# Reading a Designed Interface: A Minibinder on a Cytochrome c Domain

The target was a cytochrome c domain-containing protein from Leptospiraceae, shown here as a sequence that may be one domain of it.

Target sequence: MKYLLAMPFVLLLSCTSAQVKTKDDARAAEIWLAACSFCHGVDGKPPAEWADKGMRKFGTFGMKMGFFFGGDKMRAGIARTIAEGKGTEMRPFKGHLTDAEIAALVRHIESL

The binder was a minibinder of 65 residues.

Starting binder sequence: SFEEMLERLIITFQFFIPEEKKEEAREFIKKESRELLKERGGKVTSPELYFHVQPLLNKEFGLPN

## The site and the starting interface

Nothing here was tested at the bench: the structures, and every effect on binding, are a model's predictions.

The site combined helical target residues (R27, I31, A34, A35, S37, F38, E49, W50 and K53) with loop residues (G87, T88, E89, R91, P92, F93, H96 and L97). In cytochrome c domains, heme is typically attached at a CXXCH motif, which here spans target C36 to H40 and so includes S37 and F38.

The binder used two helices. On helix 1, binder M5, R8, L9 and T12 packed against target F38, and I11 packed against A34. T12 also touched A35. Binder F15 lay against target I31, A35, F93 and L97, while F16 met R91, F93 and H96. On helix 3, binder S46 hydrogen-bonded to target E49 and W50, P47 packed on E49, W50 and K53, Y50 packed on F38, C39 and W50, and F51 packed on W50 and K53. Binder T45, in the loop just before, touched E49.

Each variant below was built on the current lead and compared with it. A variant became the new lead only if it was predicted to bind better. Before reading on from each heading, try to guess the result.

## L9I/P47K

With L9I/P47K in place, the binder was predicted to underperform the current lead, so neither change was kept. Binder I9 still packed on target F38, as L9 had. Binder K47 stayed against E49 and W50 and formed salt bridges with D52 and E89, but it lost P47's packing on K53. Elsewhere, binder Y50 lost its contact with C39. The new salt bridges evidently did not make up for whatever was lost, and because the two changes came together, neither can be blamed alone.

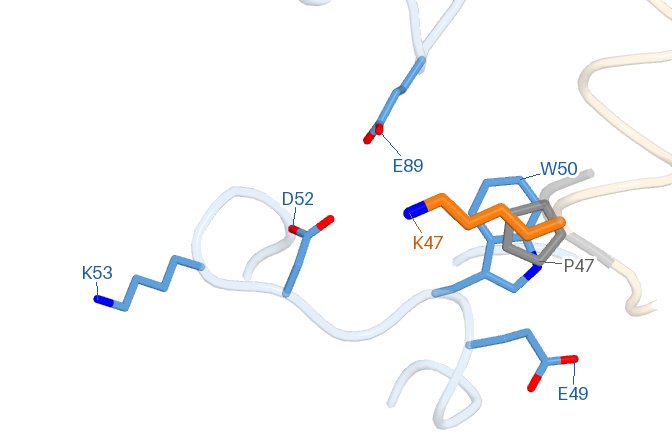
Close-up of P47K, with the old side chain in gray, the new one in orange and target residues E49, W50, D52, K53 and E89 in blue. The close-ups each come from a single predicted structure, whose polar contacts are dashed; the text goes by what most predictions agree on, which may be fewer bonds.

## I17V

Model output for I17V: essentially unaltered binding to the target. The lead stayed as it was. Binder residue 17 sits in a loop and had no steady target contact before or after the change. Valine is only slightly smaller than isoleucine and equally nonpolar, which probably explains the small effect. Some neighboring contacts did shift: binder F15 exchanged A35, F93 and L97 for E30 and A34, and F16 gained A35. None of this moved the prediction noticeably.

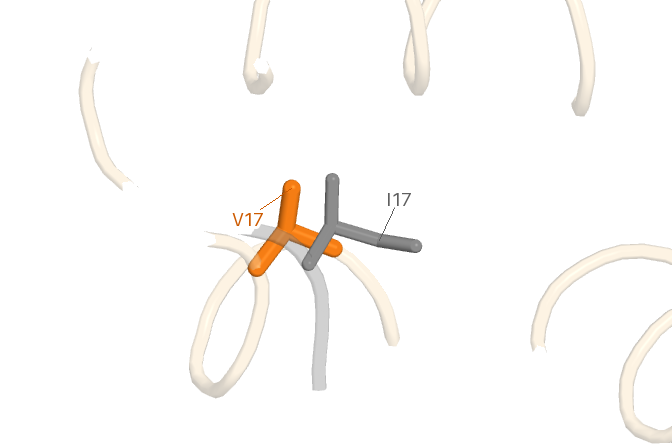
Close-up of I17V, where no target residue is near enough to be drawn.

## F51M

With F51M, the modelled hold of the binder on the target was about unchanged, and F51 was retained. On helix 3, binder F51 had packed on target W50 and K53, while M51 packed on W50 and E89. Binder Y50 and Q54 gained side-chain hydrogen bonds to the backbones of E89 and T88, respectively, but S46 lost both of its hydrogen bonds to E49. One inference is that these gains and losses roughly cancelled, with one nonpolar side chain standing in for another.

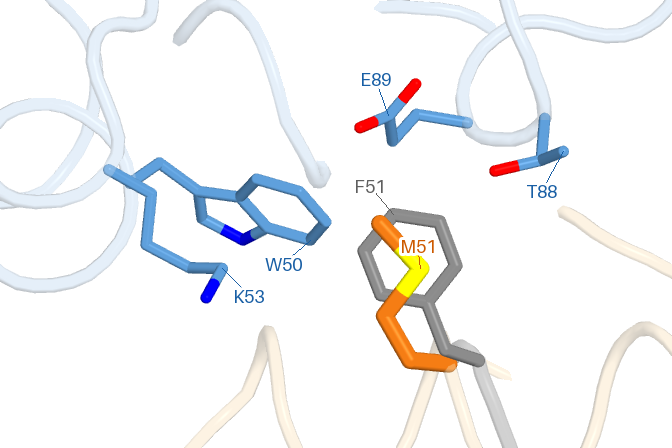
Close-up of F51M, with target residues W50, K53, T88 and E89.

## Y50R

Status of Y50R: predicted affinity greatly diminished versus the current lead. The change was dropped. Binder Y50, on helix 3, had packed on target F38, C39 and W50. R50 still reached F38 and W50 but lost C39, and binder F15 lost its packing on F93. The likely reason is the loss of the aromatic ring, since a charged, flexible chain is a poorer partner for the aromatic side chains of F38 and W50.

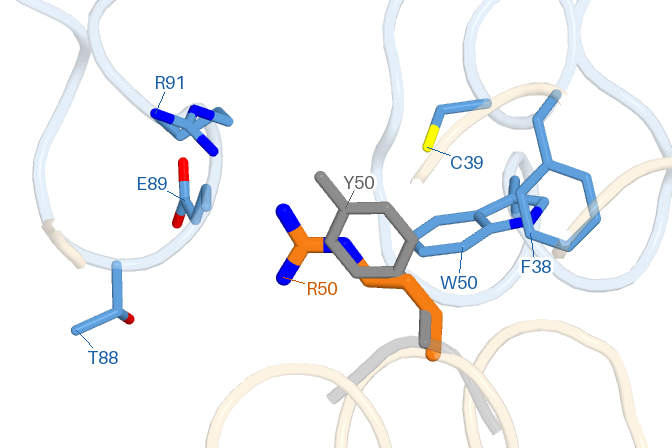
Close-up of Y50R, with target residues F38, C39, W50, T88, E89 and R91.

## I11V

Following I11V, predicted binding to the target was about unaltered, and I11 remained in the lead. This helix 1 residue packed on target A34 both before and after the change. Valine is slightly smaller but still nonpolar, which is probably all that this contact with a small alanine requires.

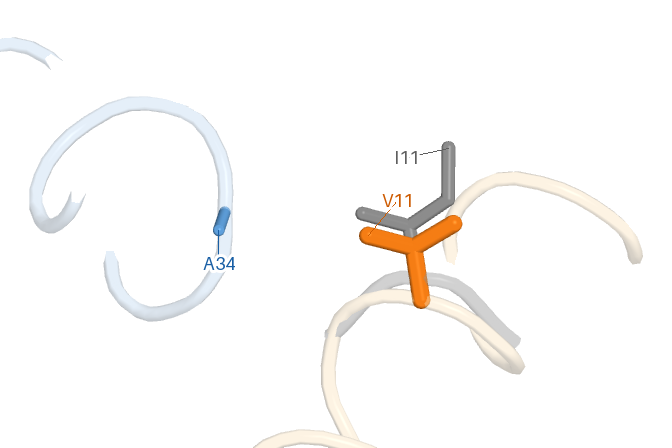
Close-up of I11V, with target residue A34.

## S46R/Y50G

With S46R/Y50G in place, the binder was predicted to fall far short of the current lead, which stood. Binder S46 had packed on target F38 and hydrogen-bonded to E49 and W50, and Y50 had packed on F38, C39 and W50. In the variant, the model could not place either new residue with confidence. Glycine has no side chain with which to replace the tyrosine ring, so its loss may well have contributed, in keeping with Y50R. How much S46R added cannot be separated out.

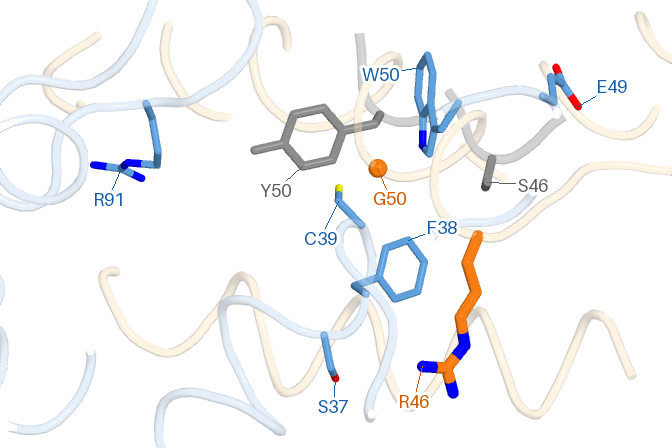
Close-up of S46R/Y50G, with target residues S37, F38, C39, E49, W50 and R91.

## T12W

Model output for T12W: severely impaired binding to the target. T12 was kept. On helix 1, binder T12 had packed on target A35 and F38. W12 held on to A35 but left F38 for R91 and F93. The neighborhood shifted too. Binder R8 lost its packing on F38 while gaining a hydrogen bond to S37, and S46 lost both hydrogen bonds to E49. New hydrogen bonds from the F15 backbone to H96, and from the Y50 side chain to the backbone of E89, did not rescue the prediction. Tryptophan was probably too bulky for this position.

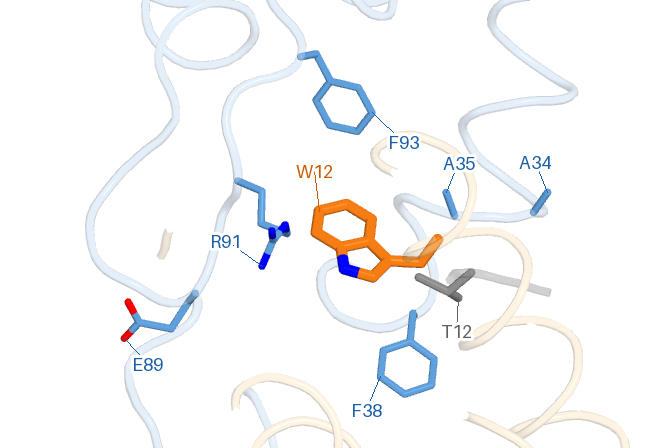
Close-up of T12W, with target residues A34, A35, F38, E89, R91 and F93.

## P64K

With P64K, the modelled hold of the binder on the target tightened, and this variant became the current lead. The contacts do not explain why. Binder residue 64 lies in a loop near the end of the chain, and both proline and lysine made only marginal contact with target R91. Lysine and arginine are both positively charged, so direct attraction between them is not a plausible reason.

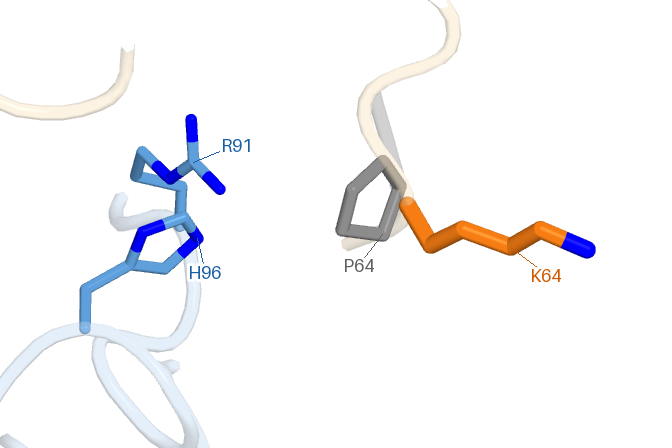
Close-up of P64K, with target residues R91 and H96.

## P47S

Status of P47S: predicted affinity diminished versus the current lead. The lead, now carrying K64, kept P47. Binder P47 had packed on target E49, W50 and K53, while S47 kept only W50 and K53. Farther away, binder R8 gained a hydrogen bond to S37, but T12 lost its packing on F38. Serine is smaller and more polar than proline, so it probably offered less nonpolar surface to W50.

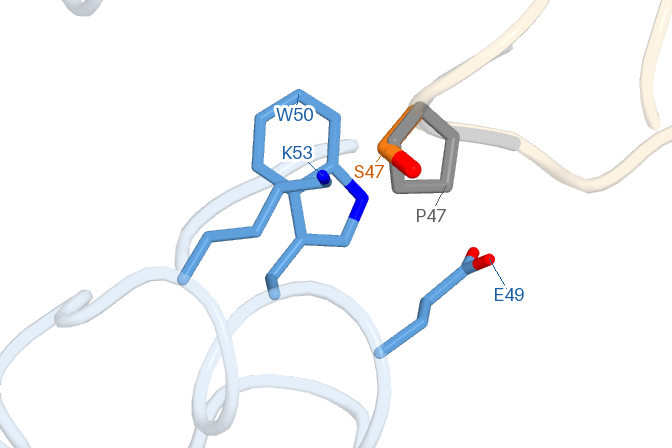
Close-up of P47S, with target residues E49, W50 and K53.

## T12L/T45G

Following T12L/T45G, predicted binding to the target was enhanced, and both changes were carried into the new lead. Binder L12 kept T12's packing on target A35 and F38 but gave up its hydrogen bonds to the backbone of A34. Binder G45 retained only a slight contact with E49, where T45 had packed.

Other contacts moved as well. The R8 side chain gained hydrogen bonds to both the side chain and the backbone of S37, and F15 picked up A34 while losing F93. S46 kept its backbone hydrogen bond to E49 but lost the one from its side chain. Leucine's larger nonpolar surface may suit A35 and F38, but the pair was not separated, so the gain belongs to both changes together.

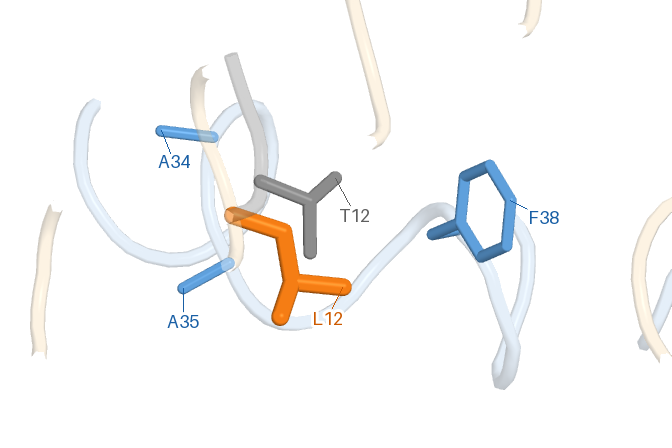
Close-up of T12L, with target residues A34, A35 and F38.

## F15M

With F15M in place, the binder was predicted to roughly match the current lead, and F15 was kept. In the lead, this helix 1 residue packed on target I31, A34, A35 and L97, and its backbone hydrogen-bonded to H96. M15 made only light contact with I31, A35, H96 and L97. From those contacts alone one might expect a loss, so they do not fully account for the result. Methionine is at least still nonpolar, as this patch of the target is.

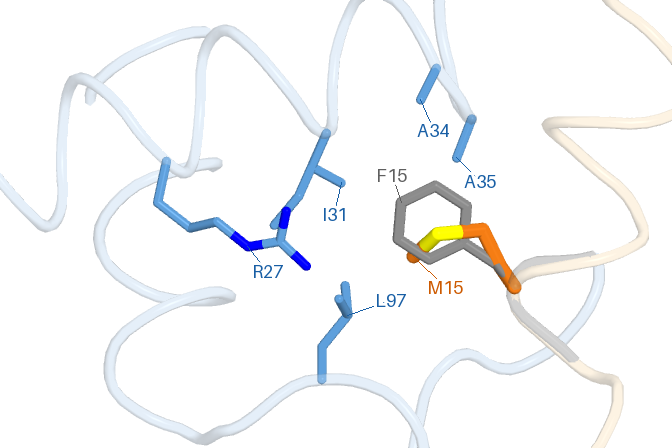
Close-up of F15M, with target residues R27, I31, A34, A35 and L97.

## R8V

Model output for R8V: impaired binding to the target. R8 stayed. On helix 1, binder R8 had hydrogen-bonded to the side chain and backbone of target S37 while packing on F38. V8 kept only the F38 packing. The F15 backbone also lost its hydrogen bond to H96, and binder Q54 lost its packing on R91. The simplest inference is that valine's side chain cannot form hydrogen bonds, leaving S37 without its partner.

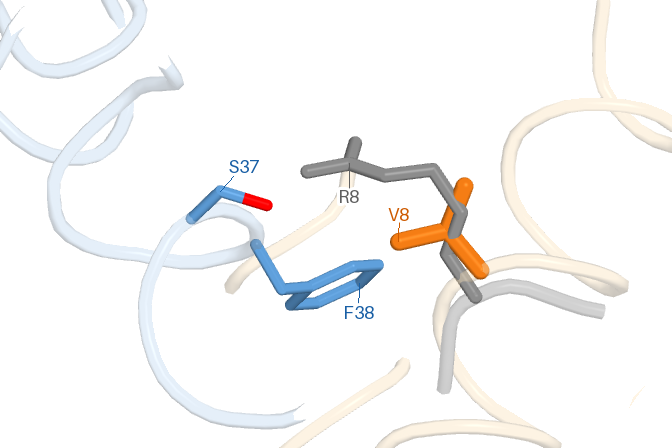
Close-up of R8V, with target residues S37 and F38.

## Y50E

With Y50E, the modelled hold of the binder on the target loosened greatly, and Y50 was retained. In the lead, binder Y50 packed on target F38 and W50. The model could not place E50 with confidence. Arginine and glutamate carry opposite charges, yet both were predicted to be far worse here, which suggests that the missing aromatic ring matters more than the sign of the charge.

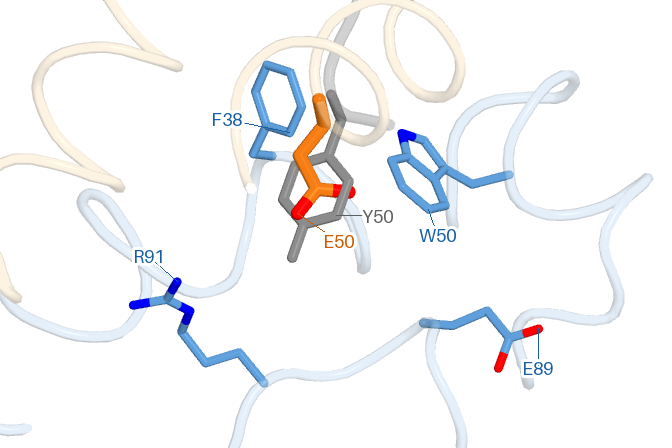
Close-up of Y50E, with target residues F38, W50, E89 and R91.

## L12A

Status of L12A: predicted affinity diminished versus the current lead. L12 was kept. Binder L12 had packed on target A35 and F38, whereas A12 made only slight contact with A34 and A35. Binder S46 regained a side-chain hydrogen bond to E49, but R8 lost its bond to the S37 backbone, and Q54 lost both its hydrogen bond to R91 and its packing there. Alanine is probably too small to fill the space against F38.

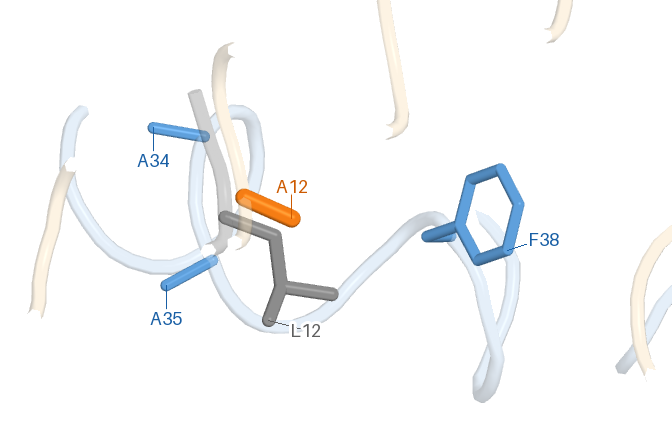
Close-up of L12A, with target residues A34, A35 and F38.

## L12H

Following L12H, predicted binding to the target was reduced, and the lead again kept L12. The H12 side chain formed a hydrogen bond to the backbone of target A35 but lost the packing on A35 and F38. Binder S46 also gained a hydrogen bond to E49. A polar ring was probably a poor exchange for leucine's nonpolar contact.

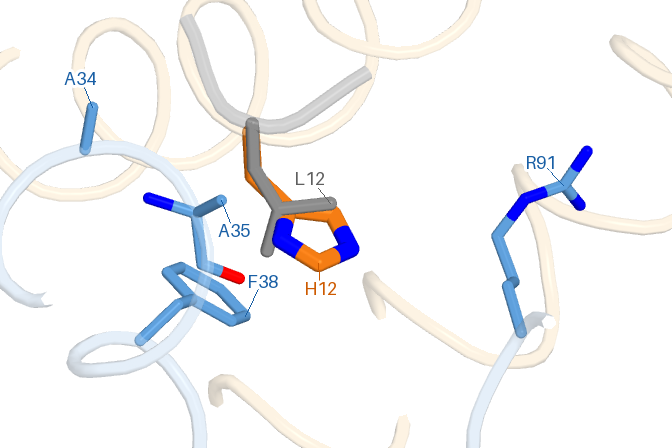
Close-up of L12H, with target residues A34, A35, F38 and R91.

## R8F

With R8F in place, the binder was predicted to underperform the current lead, so R8 remained. Like V8, binder F8 packed on target F38 but lost both hydrogen bonds to S37. Binder F15 gained packing on F93 and H96 while losing A34 and its backbone hydrogen bond to H96. Even a large aromatic side chain did not compensate, which again points to the value of R8's hydrogen bonding.

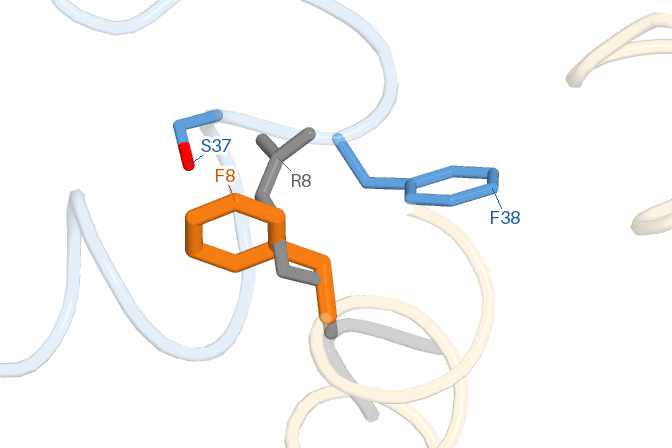
Close-up of R8F, with target residues S37 and F38.

## F51N

Model output for F51N: improved binding to the target. This variant became the new lead. In the previous lead, binder F51 had packed on target W50 and E89. N51 gave up W50, kept its packing on E89 and added a hydrogen bond to it. Binder Y50 also packed on E89 and hydrogen-bonded to its backbone, while the Q54 side chain hydrogen-bonded to the backbone of T88. A plausible reason is that a polar side chain suits charged E89 better than a nonpolar ring does.

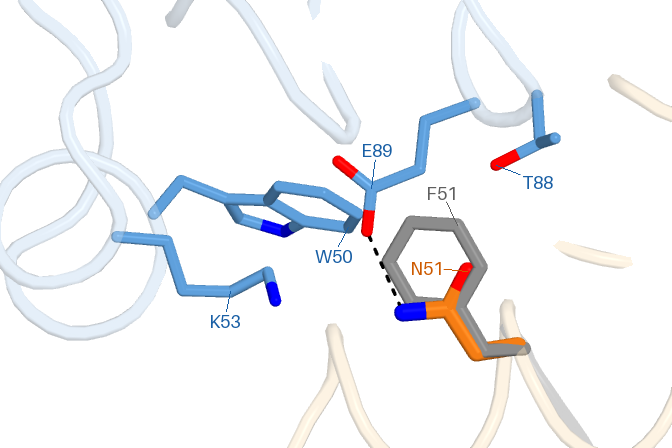
Close-up of F51N, with target residues W50, K53, T88 and E89.

## I11L/F15D

With I11L/F15D, the modelled hold of the binder on the target loosened greatly, and neither change was kept. Binder L11 touched target A34 only lightly, where I11 had packed. D15 formed a salt bridge with R27 and kept the backbone hydrogen bond to H96, but it lost F15's packing on I31, A34, A35 and L97. Placing a negative charge against this largely nonpolar patch is a likely cause, though I11L may have contributed.

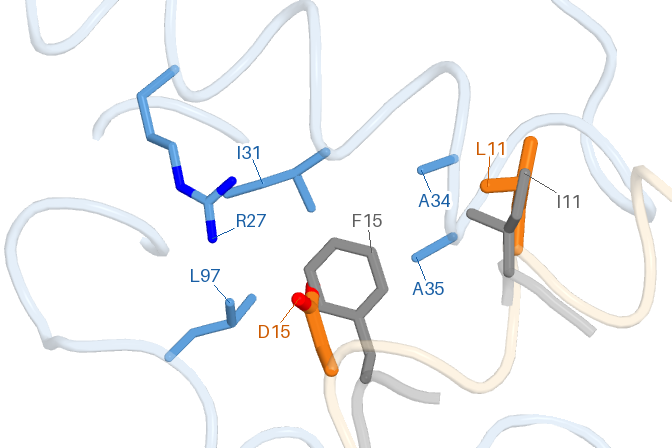
Close-up of I11L/F15D, with target residues R27, I31, A34, A35 and L97.

## The final design

The best design was therefore the lead established by F51N, which carried T12L, T45G, F51N and P64K relative to the start. It was predicted to bind far better than the starting binder, and the model was confident of its interface.

Final binder sequence: SFEEMLERLIILFQFFIPEEKKEEAREFIKKESRELLKERGGKVGSPELYNHVQPLLNKEFGLKN

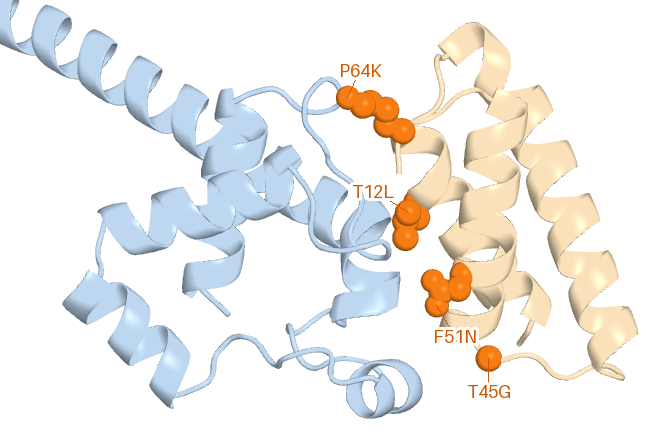
The whole final complex, with the target in pale blue, the binder in pale orange and the side chains that differ from the start as orange spheres.

## What this target wants from a binder

The predictions favor a nonpolar helix 1 face against target A34, A35 and F38. At binder position 12, leucine was favored over alanine and histidine, and tryptophan fared badly in place of the original threonine. Leucine's advantage over threonine was seen only alongside T45G. Position 11 tolerated valine. Position 15 tolerated methionine, while aspartate there did badly in a pair with I11L, so a charge is best avoided, with some doubt.

Position 8 favors arginine, which can pack on target F38 and hydrogen-bond to S37. Valine and phenylalanine kept the packing but lost the bonds, and both were predicted to be worse.

On helix 3, position 50 calls most clearly for tyrosine, set against target F38 and W50. Arginine and glutamate were each far worse, as was glycine when paired with S46R. Position 47 favors proline over serine, and lysine offered no visible benefit in its pair with L9I. Position 51 favors asparagine, whose polar side chain can meet target E89, whereas methionine merely equalled phenylalanine.

Some lessons remain open. The predicted benefit of lysine at position 64 has no explanation in the contacts, and positions 9, 45 and 46 were changed only in pairs. Broadly, the predictions favor keeping nonpolar packing around F38 and placing polar groups where S37 and E89 can meet them. They also caution against assuming that a new salt bridge or hydrogen bond will repay lost packing.